Scientist: The target is an amidase from Mycobacteriaceae, possibly a single domain of it: MRNGARITITCYARGTVFDGGPYDMSTDLWNRLADGGYVTDAMLDTGSDDPVVPPCATESMRPAQPRAAGRTVGSNPGEEGSALWGALEKWYFASGKRSYPAVDGAPRDLASSARAAGWTVVREPRDRAVVVIPPGVLDAPGTGHVAWVDATSSRPDGTYLRITEMAAPDTAPHIWSGRTVRALPELSYILLP

The starting design is a 63-residue minibinder: DSWRLILRDRDNGELVDDARLTREQRDEFMERISQSGDFDLAVRFLLGGDSDRPLNAEIVRVR

Predicted complex (target, then binder):
Amino acid sequence: MRNGARITITCYARGTVFDGGPYDMSTDLWNRLADGGYVTDAMLDTGSDDPVVPPCATESMRPAQPRAAGRTVGSNPGEEGSALWGALEKWYFASGKRSYPAVDGAPRDLASSARAAGWTVVREPRDRAVVVIPPGVLDAPGTGHVAWVDATSSRPDGTYLRITEMAAPDTAPHIWSGRTVRALPELSYILLP
Amino acid sequence: DSWRLILRDRDNGELVDDARLTREQRDEFMERISQSGDFDLAVRFLLGGDSDRPLNAEIVRVR
């Protein structure tokens, strides 16, 4: 059994050779911790001298999820300064400045609009996605709220979302901000392919 | 066109920066916050600092 603390590693990288450690080994393998730090593989008992996690640099490590490409439009369909507008600007830049999804309506209805336009919508937390937040959830107003999911992370008590948003519930139109929130079962995610 | 970038302390609203951006600089800002995976960290790096304070960012078009 490892020591009494859990160590979660997420990806590996090659770096400076380290010699020594409790297992008397020489390796250039480094393991990234969930909190962003690195630890030499020489200090860990992973049961293998080879990587046990995918390489850093490409978070393509997540399993391939089919992400349907739906209808697009050439300009942001949201009202400038609104939560929808901000989320879709992030979508645009994440897509390589190619297009916007052909969605319409209030944030609370955006998952339905996106599905009707042929985009994949799921209930499981995913990055590279617009999260749809129903009214009253995470302080969302009666029209609902949307944000861009920059990253997800697993914690002992659940999955967390790091989001970038515009017009967050306690701010104003045109204001960009960020926060980390716990993923809730009421949320939906519109996936960028 | 040009844009204004206004940065304020998220907690107390204190003005931290008020800068004019070209379209190219506005797009660079958007690309950085999109690529970082962490909005607060991206804004700190754009300021060239190691400030711990989270900021709100307003970008408005100036005609």

Where do they meet?

Colleague: The binder's third strand lies along target residues His174 to Trp176. Its first helix meets the target's Glu89, Lys90, Phe93 and Lys97, and the following loop reaches target Arg162. All structures and binding effects here are computed, not measured. Each mutant is made from the best design so far, the incumbent, and compared with it.

Scientist: Does arginine in place of the binder's Ala57 help or hurt?

Colleague: It is predicted to hurt badly. Ala57, in the third strand, makes a backbone hydrogen bond with target Trp176. With arginine no reliable complex emerges, so the cause is uncertain, though a charge may be unwelcome there.

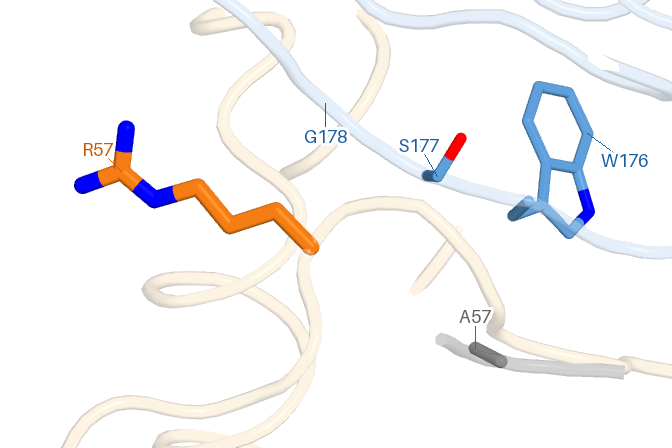
Arginine (orange) in place of Ala57 (gray), overlaid on the earlier pose, with target Trp176, Ser177 and Gly178 in blue. In every panel, a dashed line is a polar contact in that particular model; the text goes by what most predictions agree on, which may be fewer bonds.

Scientist: Is leucine in place of Asn56 harmful or helpful to the complex?

Colleague: Harmful, by prediction. Either side chain at this third-strand position rests against target Ile175, and binder Arg10 even gains a salt bridge to target Asp170. The contacts don't explain the loss.

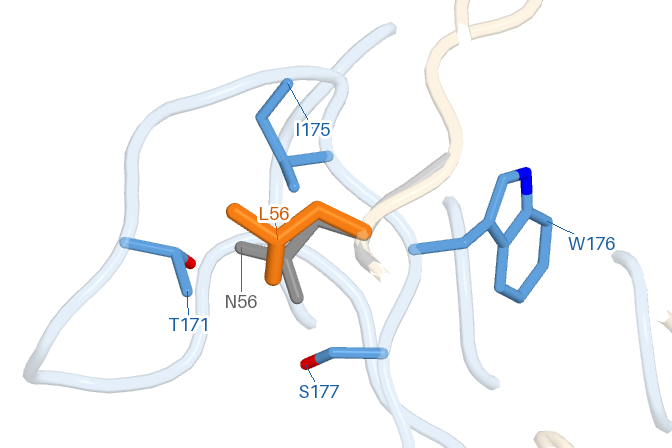
Leucine in place of Asn56, with target Thr171 and Ile175.

Scientist: Gain, loss or no change from arginine in place of Val60?

Colleague: A predicted gain, and this mutant becomes the incumbent. Valine, further along the same strand, has no lasting contact with the target, whereas arginine lies against target His174. Its longer reach probably helps.

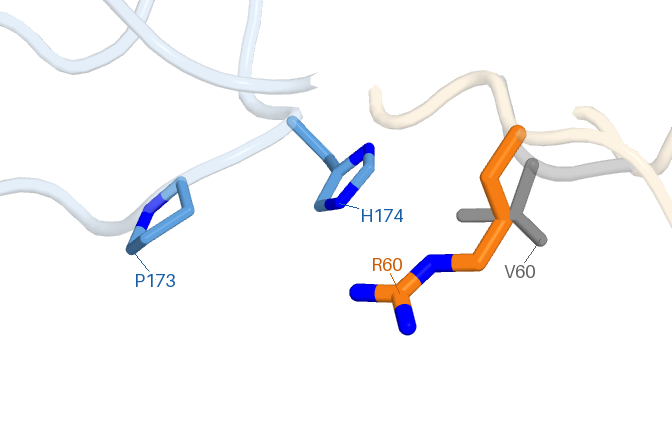
Arginine in place of Val60, with target Pro173 and His174.

Scientist: Could glutamate in place of Asn56, phenylalanine in place of Glu58 and histidine in place of Arg60 together boost binding?

Colleague: No, they are expected to reduce it sharply. The three old side chains cover target His174 and Ile175, and the mutant cannot be placed with confidence. No single replacement can be blamed.

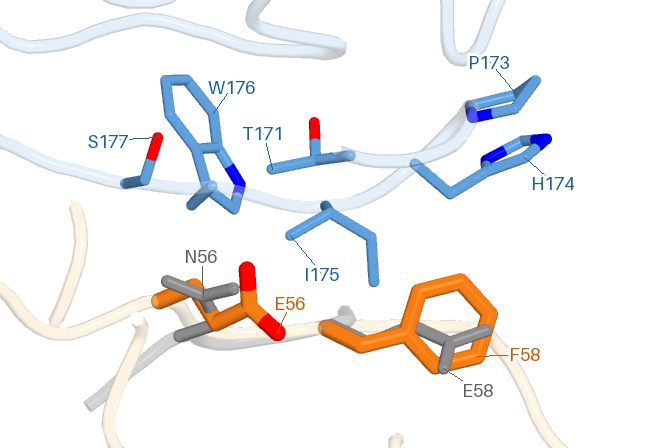
Phenylalanine in place of Glu58 and glutamate in place of Asn56, with target His174 and Ile175.

Scientist: Does leucine in place of Arg10 help or hurt?

Colleague: It hurts predicted binding greatly. This loop arginine touches target Gly178 and hydrogen-bonds to its backbone. A leucine side chain cannot donate that bond, which may be why no convincing complex forms.

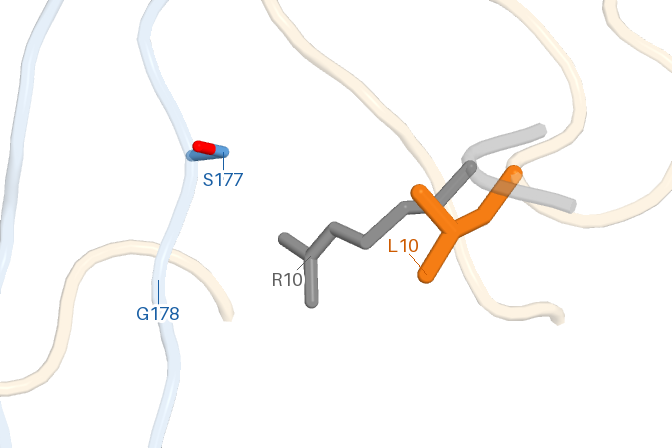
Leucine in place of Arg10, overlaid on the earlier pose, with target Serine177 and Gly178.

Scientist: Is aspartate in place of Glu58 harmful or helpful?

Colleague: Neither; it is modelled as roughly neutral, so the incumbent stays. The shorter acid keeps target Ile175 but no longer reaches His174, and binder Met30 loses touch with target Glu89. Those lost contacts seem to matter little.

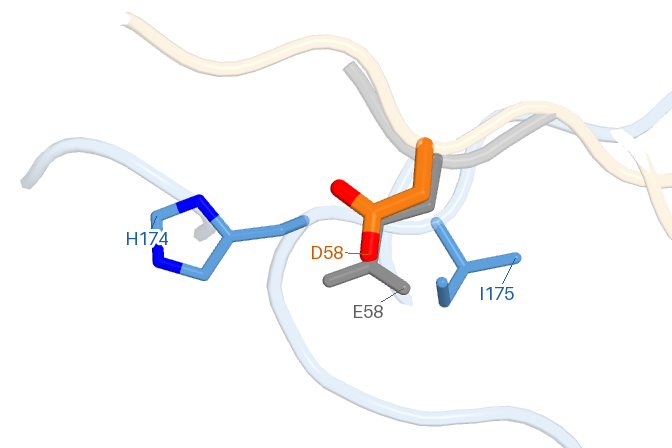
Aspartate in place of Glu58, with target His174 and Ile175.

Scientist: Gain, loss or no change from aspartate in place of Ala57?

Colleague: A large predicted loss. As with arginine, the backbone pairing with target Trp176 gives way to an uncertain placement. Both charges fare poorly, perhaps because pairing the strands would shield them from water.

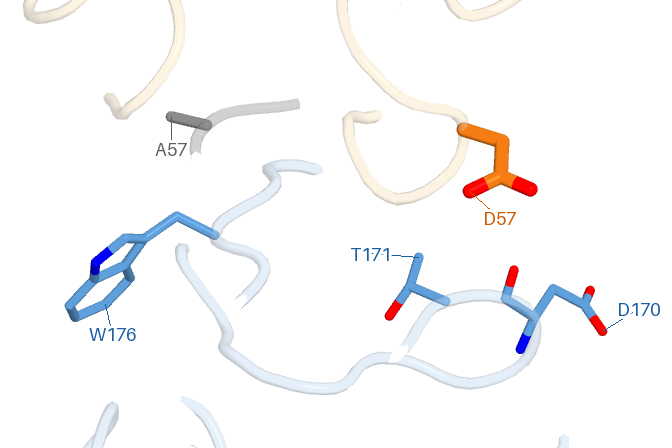
Aspartate in place of Ala57, overlaid on the earlier pose, with target Asp170, Thr171 and Trp176.

Scientist: Could leucine in place of Ile59 strengthen binding?

Colleague: Yes, predicted binding improves greatly, giving a new incumbent. Both residues press against target Trp176, but Leu59 adds a backbone hydrogen bond with target His174. Moving the side chain's branch away from the backbone may let the third strand settle closer.

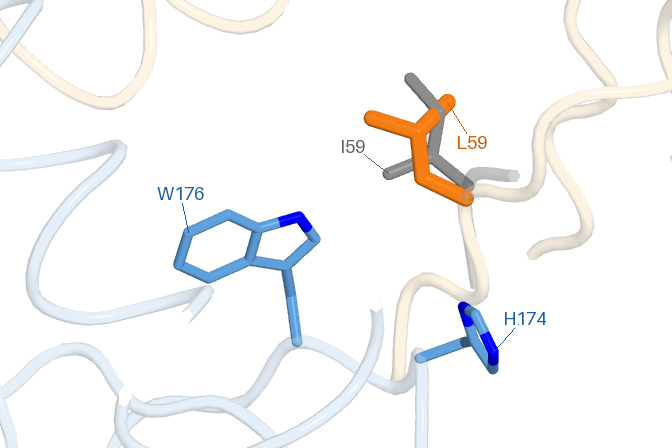
Leucine in place of Ile59, with target His174 and Trp176.

Scientist: Do histidine in place of Ile33, glycine in place of Ser36 and methionine in place of Arg60 help or hurt?

Colleague: Together they are predicted to hurt severely. Ile33, in the first helix, touches target Trp176 and bonds through its backbone to target Lys90. Loop residue Ser36 grazes target Asp150, and Arg60 meets target His174. The mutant has no dependable placement, and the three effects cannot be separated.

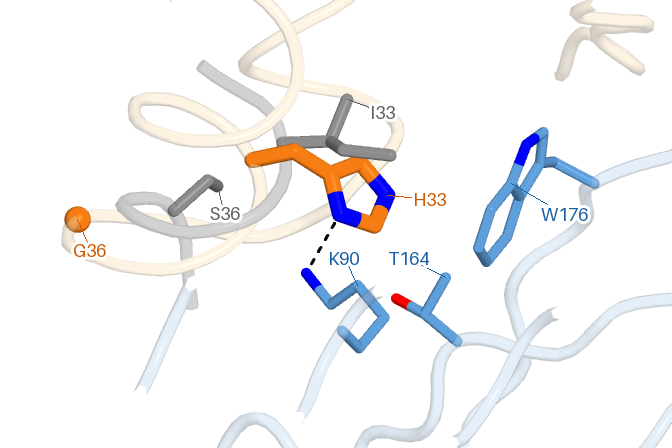
Histidine in place of Ile33 and glycine in place of Ser36, with target Lys90, Thr164 and Trp176.

Scientist: Is methionine in place of Phe39 harmful or helpful?

Colleague: Very harmful, as computed. From the second helix, the phenylalanine ring spreads over target Thr164, Trp176, Ser177 and Gly178. Methionine is also hydrophobic, yet yields no trustworthy complex, suggesting that a flexible chain cannot stand in for the flat ring.

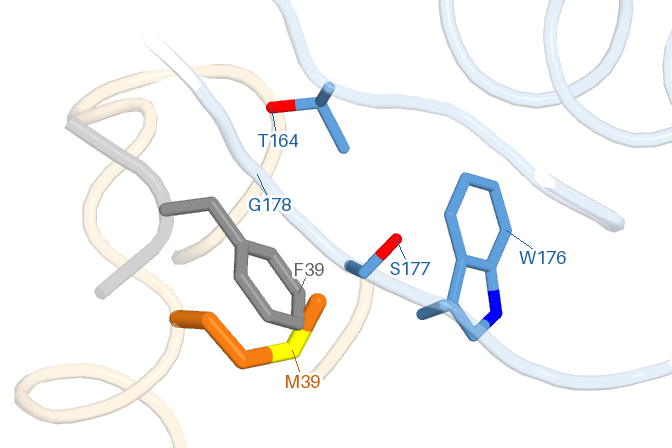
Methionine in place of Phe39, with target Thr164 and Trp176 to Gly178.

Scientist: Gain, loss or no change from tyrosine in place of Phe39?

Colleague: A heavy predicted loss. Tyrosine keeps the ring, but how this mutant would sit is unresolved. The patch around target Thr164 may offer the added hydroxyl neither room nor a bonding partner.

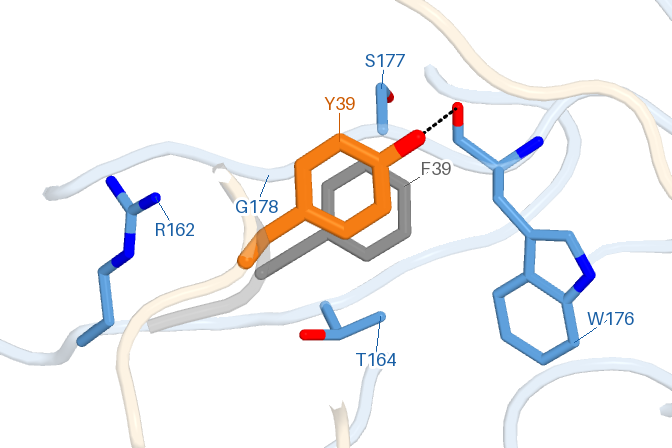
Tyrosine in place of Phe39, with target Arg162, Thr164 and Trp176.

Scientist: Could leucine in place of Phe39 boost binding?

Colleague: No, expected binding falls steeply. Leucine still touches target Trp176 and Ser177 but misses Thr164 and Gly178. Binder Asp38 also loses its salt bridge to target Arg162, and binder Arg10 its contact with target Ser177. The smaller side chain seems to underfill the patch.

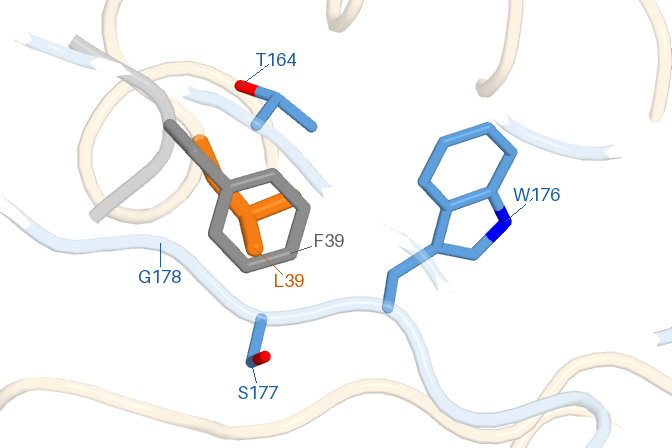
Leucine in place of Phe39, with target Thr164 and Trp176 to Gly178.

Scientist: Does glutamate in place of Arg60 help or hurt?

Colleague: Neither, by prediction, and arginine stays. Glutamate leans on target His174 too, despite the reversed charge, so contact probably matters more here than the sign of the charge.

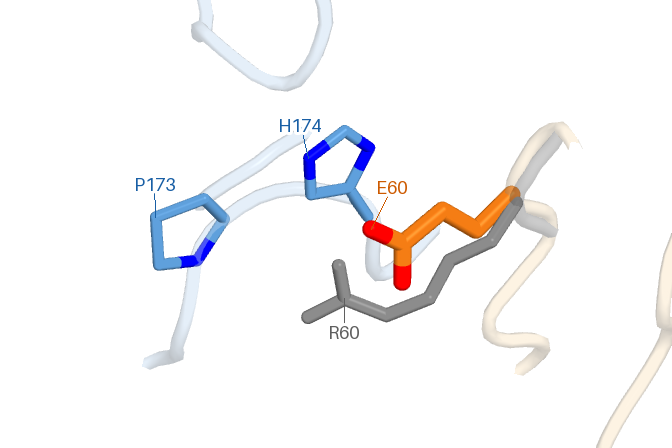
Glutamate in place of Arg60, with target Pro173 and His174.

Scientist: Is histidine in place of Phe39 harmful or helpful?

Colleague: Strongly harmful to the modelled complex. Histidine retains target Thr164, Trp176 and Ser177 but loses Gly178. Binder Arg26 gains contact with target Phe93, while binder Arg10 and Ile33 come away from target Ser177 and Trp176, respectively. With all the replacements here in view, the patch appears to need a full-sized, nonpolar ring.

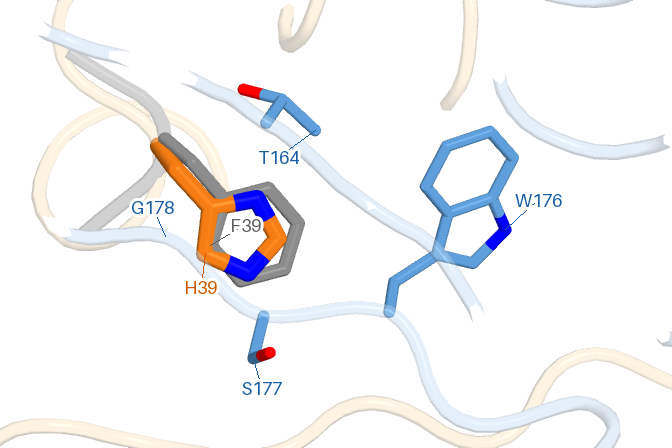
Histidine in place of Phe39, with target Thr164 and Trp176 to Gly178.

Scientist: Gain, loss or no change from lysine in place of Arg10, arginine in place of Gly37 and phenylalanine in place of Ala57?

Colleague: A large computed loss. Lys10 keeps the bond to target Gly178 but drops Ser177. Where Gly37 only brushes the surface, Arg37 touches target Ala151 and forms a salt bridge with target Asp127. Phe57 keeps its backbone bond and adds packing against target Trp176, and binder Arg26 and Ser34 settle against target Phe93. However, binder Leu59 loses its bond to target His174, and binder Met30 and Ile33 leave target Glu89 and Trp176. The new contacts apparently fail to compensate, though no replacement is isolated.

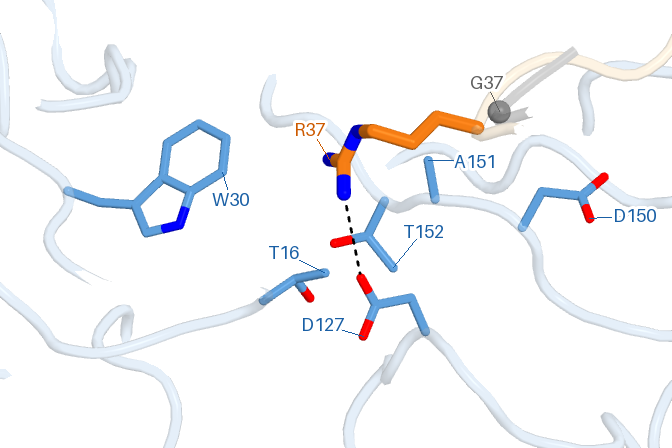
Arginine in place of Gly37, with target Asp127, Asp150 and Ala151.

Scientist: Could lysine in place of Ser36, tyrosine in place of Ala57 and aspartate in place of Leu59 improve binding?

Colleague: No, they are predicted to weaken it greatly. Lys36 gives up serine's faint contact with target Asp150. Tyr57 and Asp59 keep the strand pairing and both touch target Trp176, with Asp59 adding hydrogen bonds to that residue and target His174. Binder Trp3 reaches target Trp85, but binder Arg10 loses target Ser177 and Gly178, and binder Met30 loses target Glu89. Releasing Arg10 or burying an acid could be costly; the blame cannot be divided.

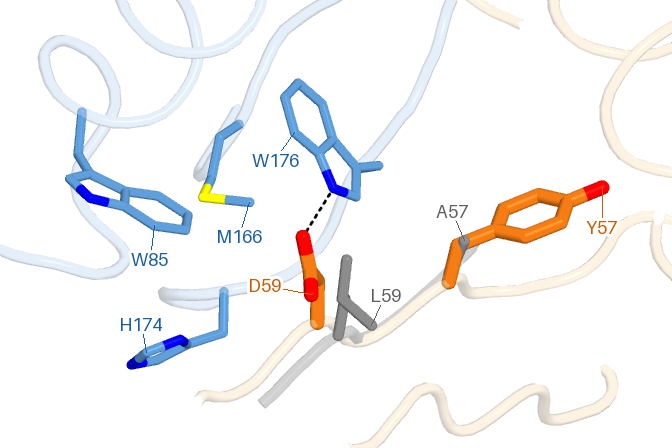
Aspartate in place of Leu59 and tyrosine in place of Ala57, with target Trp85, His174 and Trp176.

Scientist: Do valine in place of Leu7, threonine in place of Ser34 and valine in place of Leu55 help or hurt?

Colleague: They help predicted binding, and all three are kept. In the first helix, Ser34 only skims target Lys90 and Phe93. Threonine, with its extra methyl group, nestles against both and target Ala94, and hydrogen-bonds to that lysine. Val55 newly grazes target Trp176 and Ser177, while position 7, in the first strand, stays off the interface.

Elsewhere, binder Trp3 meets target Trp85, and binder Arg10 and Glu31 gain salt bridges to target Asp170 and Lys97. Binder Arg10, Met30 and Ile33 lose packing against target Ser177, Glu89 and Trp176, respectively. Thr34 shows the clearest change, but credit belongs to the set.

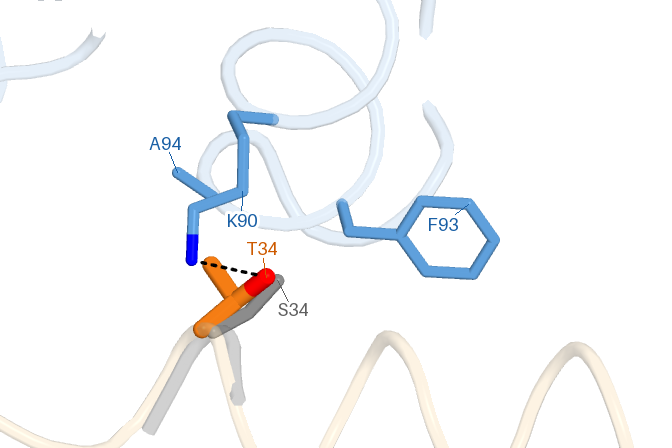
Threonine in place of Ser34, with target Lys90, Phe93 and Ala94.

Scientist: Which design is best overall?

Colleague: The one carrying Val7, Thr34, Val55, Leu59 and Arg60, which has a confidently modelled interface and is predicted to bind far better than the start: DSWRLIVRDRDNGELVDDARLTREQRDEFMERITQSGDFDLAVRFLLGGDSDRPVNAELRRVR

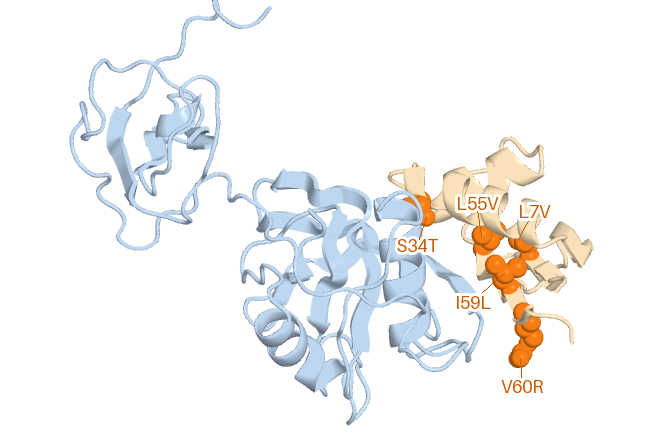
The final complex, with the target pale blue, the binder pale orange and side chains that differ from the start as orange spheres.

Scientist: What does this target want from a binder?

Colleague: The predictions favor a strand paired with the backbone of target His174 and Trp176. On the binder, that means alanine at 57, leucine at 59, and a side chain at 60 that reaches the target histidine, such as arginine or glutamate. They also favor Phe39 over the patch around target Thr164, Arg10 bonded to target Gly178, and a first helix that covers target Phe93 between salt bridges, with Thr34 accompanied by Val7 and Val55.

They disfavor either charge at 57, leucine at 10 or 56, and methionine, tyrosine, leucine or histidine at 39. Extra contacts seem to be a poor trade when the strand pairing or Arg10's hold is lost.